# Mutating a nanobody against a fungal YjgF-like protein

The target, a YjgF-like protein from fungi: MSAISNHDYPGYEVLGNVFNISAAASFPPGCRIVATSGQIADNHSPQWGTHAEQFEKSLTNIQRSLAAASPHIKDPEELWAGVFNMTSFHVGKLTKEQQQQLASLARRFFGKNKPAWAAICVLALFPDEALVEVQVQAAYKEN

The starting nanobody binder, numbered sequentially along its chain: QVQLQESGGGLVQPGGSLRLSCAASGTDANVDSMGWYRQAPGKERELVASILDDGSIKYAESVEGRFTISRDNVKNTLYLQMNSLKPEDTAMYYCRDYFLFSWGQGTQVTVSS

This is the structural model for those sequences.
């Protein structure tokens, strides 16, 4: 069972369902907290891909990062269920289609979980090929 | 960007009906995740009805059973059928595109004897 509780204030639920996010997320004391570095679409391929492809690759590298910090957790769904906060950085303004693609891709990784999420448009990322960078924070029950 | 234009408001007697339309135009225009909001003088905008890309629909309790939200994806138009109108429904009605956080300019609905 995930330690994460998700909360909406009245009226936020519609936006939360559009983007699969919650207005806030909390967890009880005593959880082990995992923070990832920012992950970009670097996967040892010279092909960085489109904005949507880079977002998916960044989430795949997030999953690898979470797994490395919690080797006893074998199920990717359990790894993602502990994520309570995601920040994503995107080069330039996003079209409506790109925003819809982000929501759809995030839903594939999070499933029914609704993290707190801020998506921020920036002038540039490092290196120049990076269109997307993602970092998350997760909390897991320590037992 | 996307432009939203509401129409169909007007003056109507209590018990009457109106159908509001919101036409979406511009680059990437669609009506996949949309809502109707209203604002009476001196009050904040409040949700009236929403329809999302997965087809889910939500109504404010005060309008449920009287109002129906729908859309036409070919015409990129959002609708609000308002039946059994009450004086309390008097407000400026706005459509909203949730992905773009955008609003139309509004259409006035006035329910008065």
């Amino acid at each position: 069972m995930s330690a994460i509780s998700n909360h909406d204030y009245p009226g936020y639920e519609v936006l939360g369902n559009v983007f699969n996010i919650s207005a806030a997320a909390s967890f009880p004391p005593g959880c082990r907290i995992v923070a990832t570095s920012g992950q970009i679409a670097d996967n040892h391929s010279p092909q960085w891909g489109t904005h949507a492809e880079q977002f998916e690759k960044s989430l795949t590298n997030i999953q690898r990062s979470l797994a490395a910090a919690s080797p006893h957790i074998k199920d990717p769904e359990e790894l993602w269920a502990g994520v309570f906060n995601m920040t994503s950085f995107h080069v330039g303004k996003l079209t409506k289609e790109q925003q819809q693609q982000l929501a759809s891709l995030a839903r594939r990784f999070f499933g029914k979980n609704k993290p707190a999420w801020a998506a921020i448009c920036v002038l540039a990322l490092f290196p120049d090929e990076a269109l997307v960078e993602v970092q998350v924070q997760a909390a897991y029950k320590e037992n | 960007q996307v432009q939203l234009q509401e129409s169909g408001g007007g003056l109507v007697q209590p018990g009457g009906s109106l159908r509001l339309s919101c036409a979406a135009s511009g680059t990437d225009a669609n009506v996949d995740s949309m809502g109707w909001y209203r604002q009476a003088p001196g009050k904040e905008r409040e949700l009236v009805a929403s329809i999302l890309d997965d087809g889910s629909i939500k109504y404010a309790e005060s309008v449920e059973g009287r109002f129906t939200i729908s859309r036409d994806n070919v015409k990129n138009t959002l609708y609000l059928q308002m039946n059994s109108l009450k004086p309390e429904d008097t407000a400026m009605y706005y459509c909203r595109d949730y992905f773009l956080f955008s609003w139309g300019q509004g259409t006035q609905v006035t329910v008065s004897s």

Every structure and every effect on binding described here is a computer prediction, not a measurement.

## Leucine 100 to phenylalanine

Q: Binder Leu100, in the CDR3 loop, rests against target Lys96. Would the phenylalanine variant be preferred over the starting design, our reference?

A: No, the reference is predicted to bind far better. The variant cannot be placed reliably on the target, perhaps because a rigid ring does not fit where leucine does.

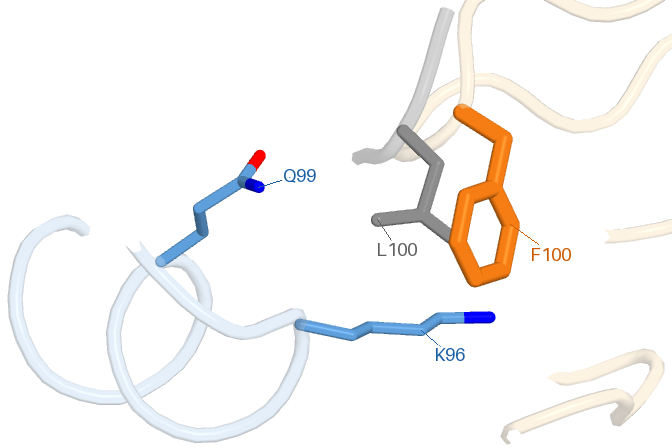
Leucine 100 to phenylalanine, with the old side chain gray, the new one orange, and target Lys96 and Gln99 blue. Each close-up shows one of several predicted models, with close polar atoms joined by dashes; only those that persist from model to model count as bonds in the text.

## Aspartate 28 to serine, leucine 100 to tyrosine

Q: Binder Asp28, in CDR1, lies near the target's similarly negative Glu97, while binder Leu100 touches target Lys96. Is this variant stronger or weaker than the reference?

A: Much weaker, as modelled, with no dependable bound structure. Any relief from charge repulsion may be outweighed by another ring at position 100.

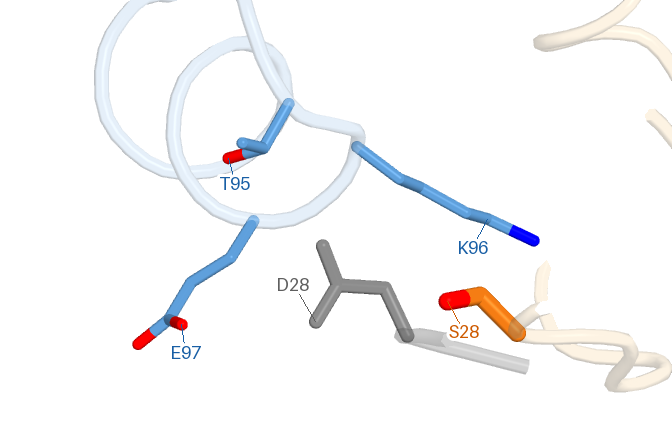
Aspartate 28 to serine, near target Thr95, Lys96 and Glu97.

## Phenylalanine 99 to tryptophan

Q: Binder Phe99, in CDR3, nestles among the target's helical residues Val18, Phe19, Lys96, Gln99, Gln100 and Ala103. Would ordering the tryptophan variant give me a better binder?

A: Yes, a better predicted binder, which becomes the reference. Tryptophan keeps the same neighbors and probably fills the space between them more fully. Binder Ser33 now touches target Val18, and binder Asp28 is no longer close to target Glu97.

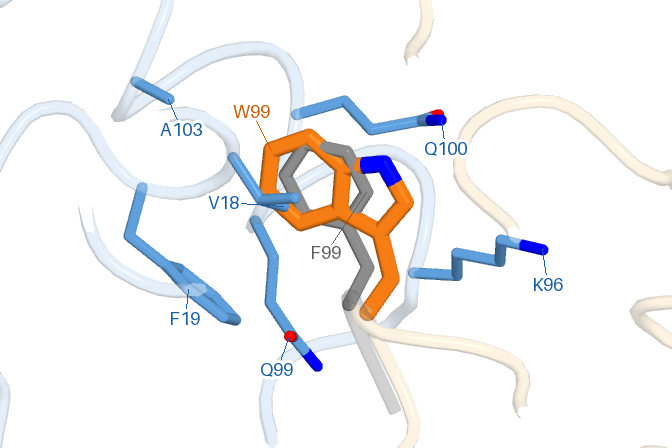
Phenylalanine 99 to tryptophan, among target Val18, Phe19, Lys96, Gln99, Gln100 and Ala103.

## Asparagine 30 to arginine, arginine 96 to glycine

Q: Binder Asn30, in CDR1, touches and hydrogen-bonds to target Lys96; the binder's own Arg96, in CDR3, has no consistent target partner. Is this variant an improvement?

A: No, it is predicted to be a large step backward, with no reliable binding arrangement. Arginine might repel the target lysine, or glycine might loosen CDR3.

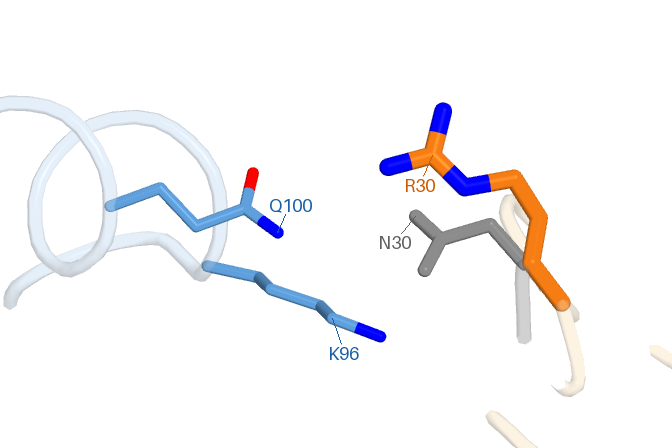
Asparagine 30 to arginine, near target Lys96 and Gln100.

## Serine 33 to threonine

Q: Binder Ser33, in CDR1, sits against target Val18. Is threonine expected to enhance or reduce affinity?

A: It is expected to reduce it. Threonine still touches Val18, but binder Asp32 loses its hydrogen bond to target Gln100. The added methyl group may nudge the loop aside.

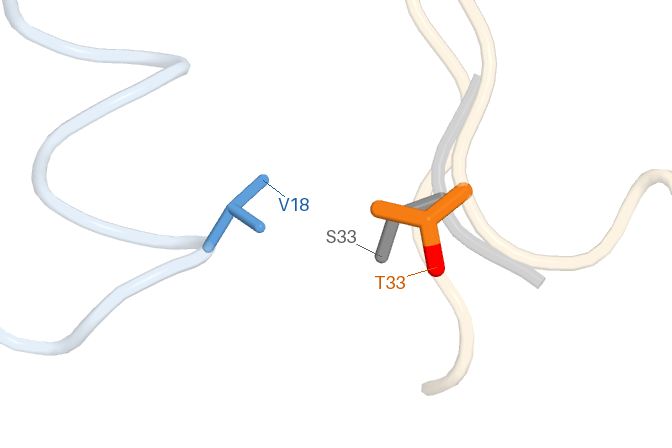
Serine 33 to threonine, beside target Val18.

## Serine 50 to phenylalanine, aspartate 97 to proline

Q: Binder Ser50, in CDR2, grazes target Val14, and binder Asp97, in CDR3, forms a salt bridge with target Lys96. Would this variant be preferred for engaging the target?

A: No, the prediction strongly favors the reference and leaves the variant's placement uncertain. Proline cannot form the salt bridge and constrains the backbone, while phenylalanine may crowd the interface.

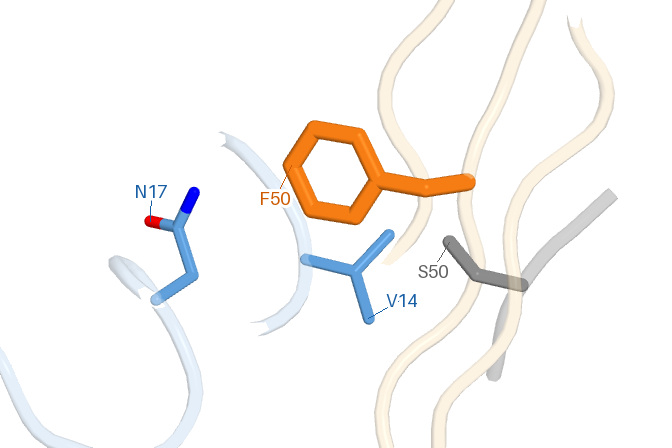
Serine 50 to phenylalanine, near target Val14 and Asn17.

## Aspartate 28 to glutamate, asparagine 30 to serine

Q: Binder Asp28 and Asn30 both lean on target Lys96, and Asn30 hydrogen-bonds to it. Is this variant a stronger or weaker binder?

A: Stronger, by prediction, so both mutations enter the reference. Glu28 touches target Thr95 and Lys96 and hydrogen-bonds to the lysine's backbone. Ser30 keeps a hydrogen bond to that lysine and adds one through its own backbone. Longer reach at 28 and less bulk at 30 may both help.

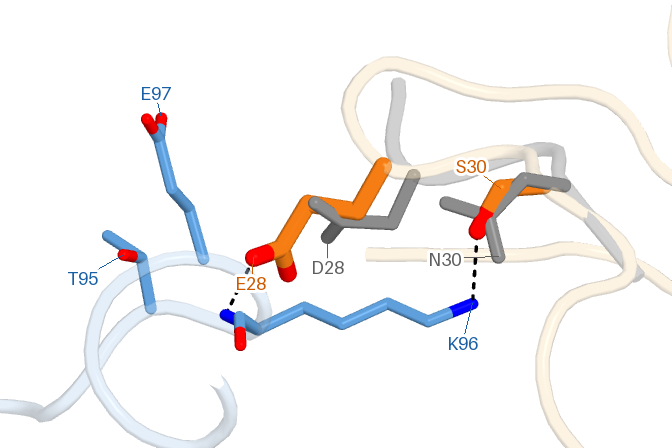
Aspartate 28 to glutamate and asparagine 30 to serine, near target Thr95, Lys96 and Glu97.

## Aspartate 97 to threonine, tyrosine 98 to glutamate

Q: In CDR3, binder Asp97 pairs with the charge of target Lys96, and binder Tyr98 covers target Val14, Leu15 and Val18. Would ordering this variant give me a better binder?

A: No, a far worse one is predicted, without a trustworthy bound structure. Removing a salt bridge and offering a charge to a hydrophobic patch are both plausible causes.

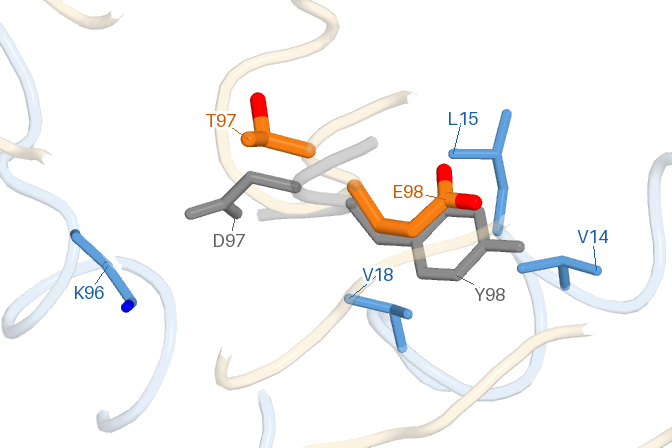
Aspartate 97 to threonine and tyrosine 98 to glutamate, with target Val14, Leu15, Val18 and Lys96.

## Leucine 100 to tyrosine, phenylalanine 101 to leucine

Q: Binder Leu100 meets target Lys96, and its CDR3 neighbor Phe101 lies against target Leu15 and Phe19. Is this variant an improvement?

A: No, it is a large computed step backward. Both new side chains only brush those partners, and binder Glu28 and Ser30 lose the hydrogen bonds to target Lys96 that involve backbone atoms. A poor fit in CDR3 seems to spread to CDR1.

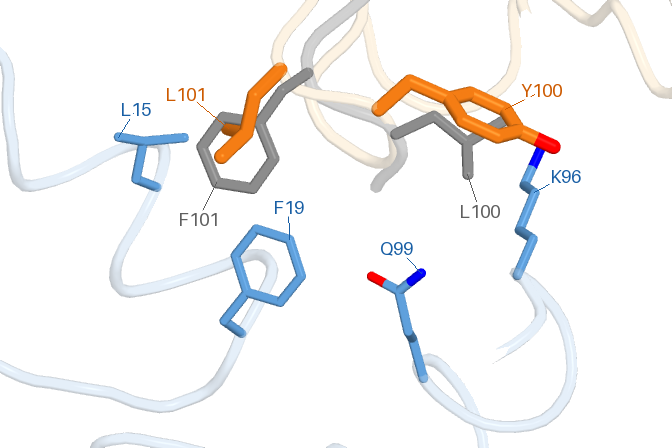
Leucine 100 to tyrosine and phenylalanine 101 to leucine, with target Leu15, Phe19, Lys96 and Gln99.

## Glutamate 28 to glutamine, tyrosine 98 to tryptophan

Q: Binder Glu28 engages target Thr95 and Lys96, while binder Tyr98 covers target Val14, Leu15 and Val18. Are these mutations expected to enhance or reduce affinity?

A: They are expected to reduce it sharply. Gln28 keeps glutamate's contacts, but Trp98 loses target Leu15, and binder Leu52 stops packing against target Val18. The larger ring may fit badly, though the lost charge could also matter.

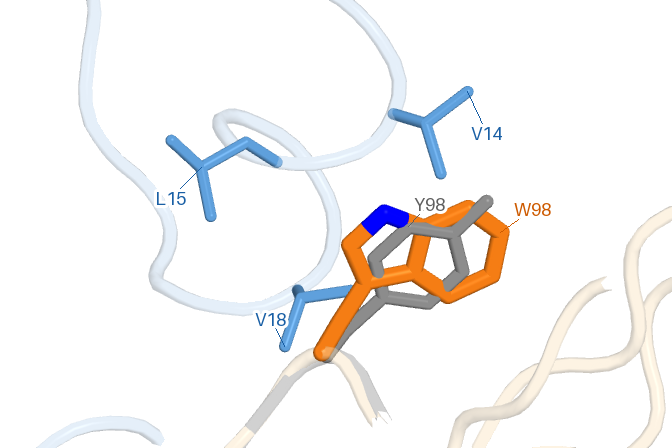
Tyrosine 98 to tryptophan, beside target Val14, Leu15 and Val18.

## Serine 33 to alanine

Q: Binder Ser33 touches target Val18. Would the alanine variant be preferred over the reference?

A: No; they are predicted to bind about equally, and the reference stays. Alanine keeps the contact, suggesting that small size matters more here than a hydroxyl group.

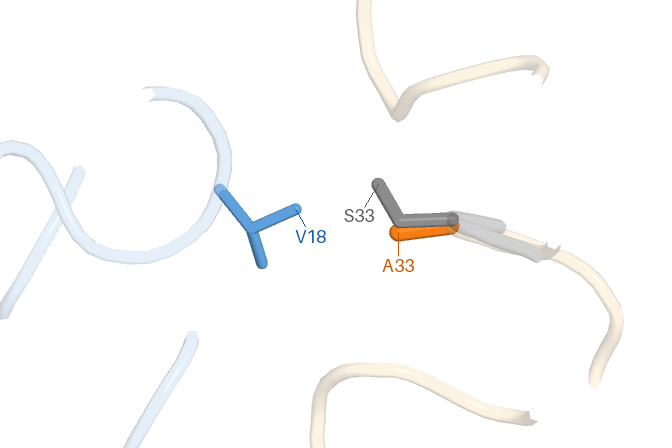
Serine 33 to alanine, beside target Val18.

## Glutamate 28 to aspartate, tryptophan 99 to phenylalanine

Q: Binder Glu28 reaches target Thr95 and Lys96, and binder Trp99 spans the target's helices from Val18 to Ala103. Is the variant restoring both starting residues stronger or weaker?

A: Much weaker, as computed. Asp28 still touches target Lys96 but loses the backbone hydrogen bond and target Thr95. Phe99 keeps tryptophan's partners with a smaller ring. Both side chains may simply be too small for the best fit.

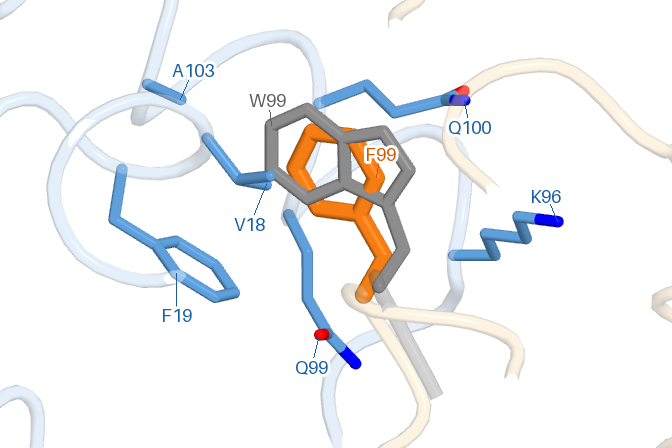
Tryptophan 99 to phenylalanine, among target Val18, Phe19, Lys96, Gln99, Gln100 and Ala103.

## Serine 33 to alanine, tyrosine 98 to phenylalanine

Q: Binder Ser33 and Tyr98 share target Val18, and the tyrosine also covers target Val14 and Leu15. Would ordering this variant give me a better binder?

A: Yes, a better one is predicted, and it becomes the reference. Those contacts persist, and binder framework residue Leu47 now meets target Val14. Since alanine alone was neutral, the gain probably comes from phenylalanine suiting this hydrophobic patch, either alone or together with alanine.

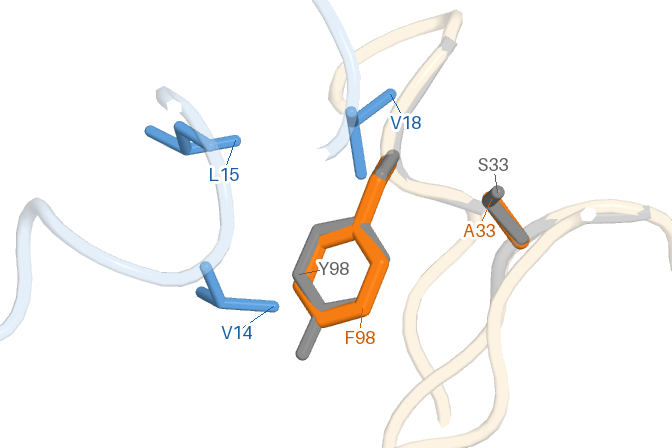
Serine 33 to alanine and tyrosine 98 to phenylalanine, beside target Val14, Leu15 and Val18.

## Aspartate 53 to arginine, phenylalanine 101 to isoleucine

Q: Binder Asp53, in CDR2, just reaches target Gln100, while binder Phe101 rests on target Leu15 and Phe19. Is this variant an improvement?

A: No, predicted binding falls steeply. Arg53 still only skims Gln100, Ile101 has no lasting target contact, and binder Ala33 loses target Val18. A new salt bridge from binder Asp32 to target Lys96 apparently cannot make up for the lost packing.

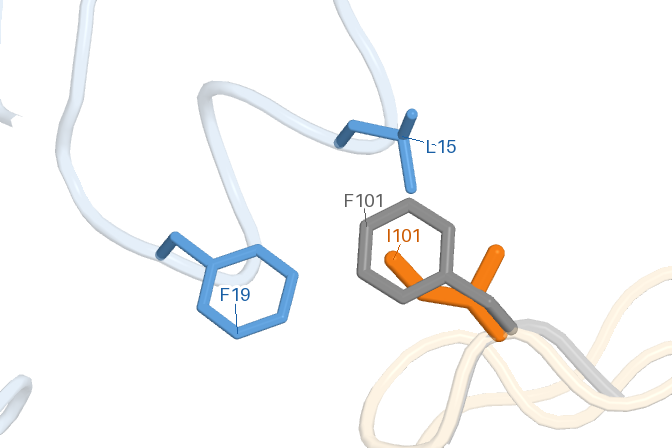
Phenylalanine 101 to isoleucine, near target Leu15 and Phe19.

## Glutamate 28 to lysine

Q: Binder Glu28 lies along target Lys96 and hydrogen-bonds to its backbone. Is lysine expected to enhance or reduce affinity?

A: It is expected to reduce it. Lys28 makes no stable target contact, probably because it cannot accept that hydrogen bond and shares the target lysine's positive charge.

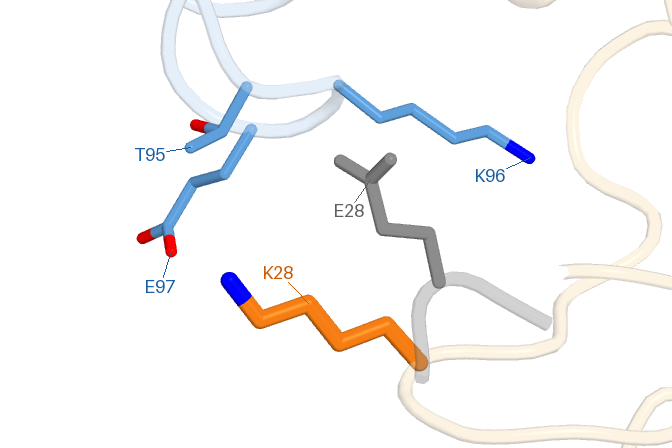
Glutamate 28 to lysine, near target Thr95, Lys96 and Glu97.

## Serine 50 to glycine, leucine 100 to isoleucine

Q: Binder Ser50 lightly touches target Val14, and binder Leu100 leans on target Lys96. Would this variant be preferred over the reference?

A: No, the reference is modelled to bind far better. Gly50 loses a marginal contact and Ile100 still meets Lys96, so the contacts do not explain so large a drop.

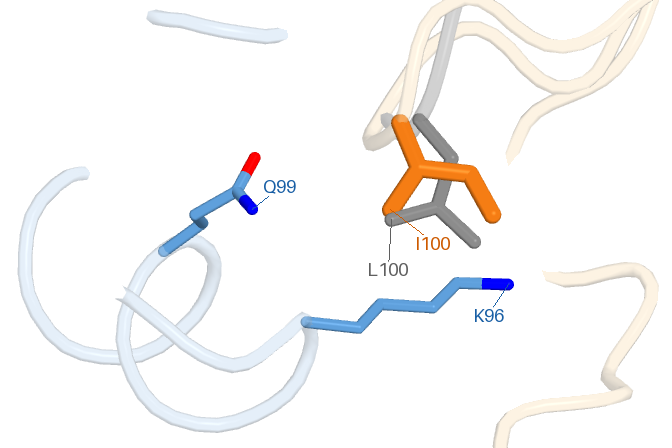
Leucine 100 to isoleucine, near target Lys96 and Gln99.

## Leucine 52 to serine, phenylalanine 98 to tryptophan

Q: Binder Leu52, in CDR2, grazes target Val14, Asn17 and Val18, while binder Phe98 covers target Val14, Leu15 and Val18. Is this variant stronger or weaker?

A: Much weaker, by prediction. Ser52 falls out of contact, while Trp98 keeps the same partners. Lost hydrophobic cover, an oversized ring, or both could be responsible.

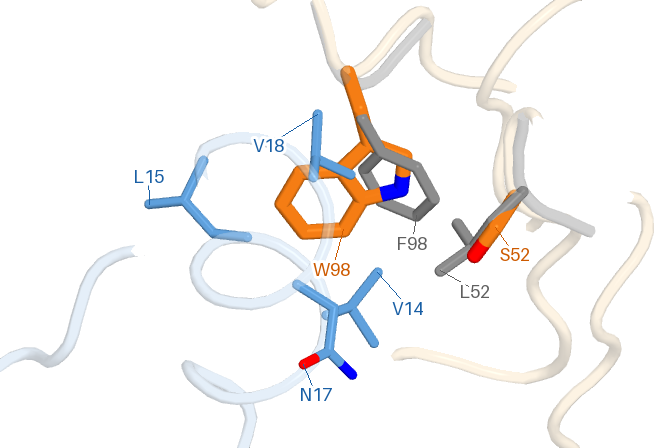
Leucine 52 to serine and phenylalanine 98 to tryptophan, with target Val14, Leu15, Asn17 and Val18.

## What this target wants from a binder

The best design overall is: QVQLQESGGGLVQPGGSLRLSCAASGTEASVDAMGWYRQAPGKERELVASILDDGSIKYAESVEGRFTISRDNVKNTLYLQMNSLKPEDTAMYYCRDFWLFSWGQGTQVTVSS

It carries aspartate 28 to glutamate, asparagine 30 to serine, serine 33 to alanine, tyrosine 98 to phenylalanine and phenylalanine 99 to tryptophan. It is predicted to bind far better than the start, with moderate confidence in the modelled interface.

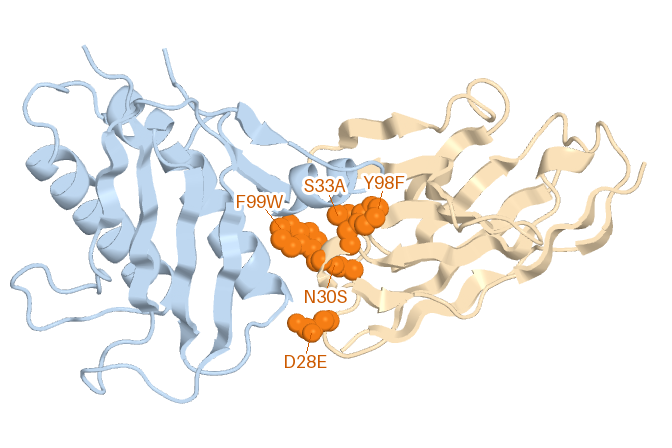
The final complex, with the target pale blue, the binder pale orange and the side chains that differ from the start as orange spheres.

The predictions favor aromatic CDR3 side chains over the target's hydrophobic Val14, Leu15, Val18 and Phe19: phenylalanine at binder positions 98 and 101, and tryptophan at 99, which also reaches the helix bearing target Lys96. Around that lysine they favor binder Glu28 and Ser30 for hydrogen bonds, Asp97 for a salt bridge and Leu100 for packing. Binder position 33 does best as a small alanine or serine, with neighboring Asp32 hydrogen-bonded to target Gln100.

In the binder, the predictions disfavor lysine at 28, threonine at 33 and phenylalanine at 100. With less certainty, because these mutations came in pairs, they also argue against tyrosine or isoleucine at 100, glutamate or tryptophan at 98, arginine at 30, and giving up the charge at 97 or the ring at 101.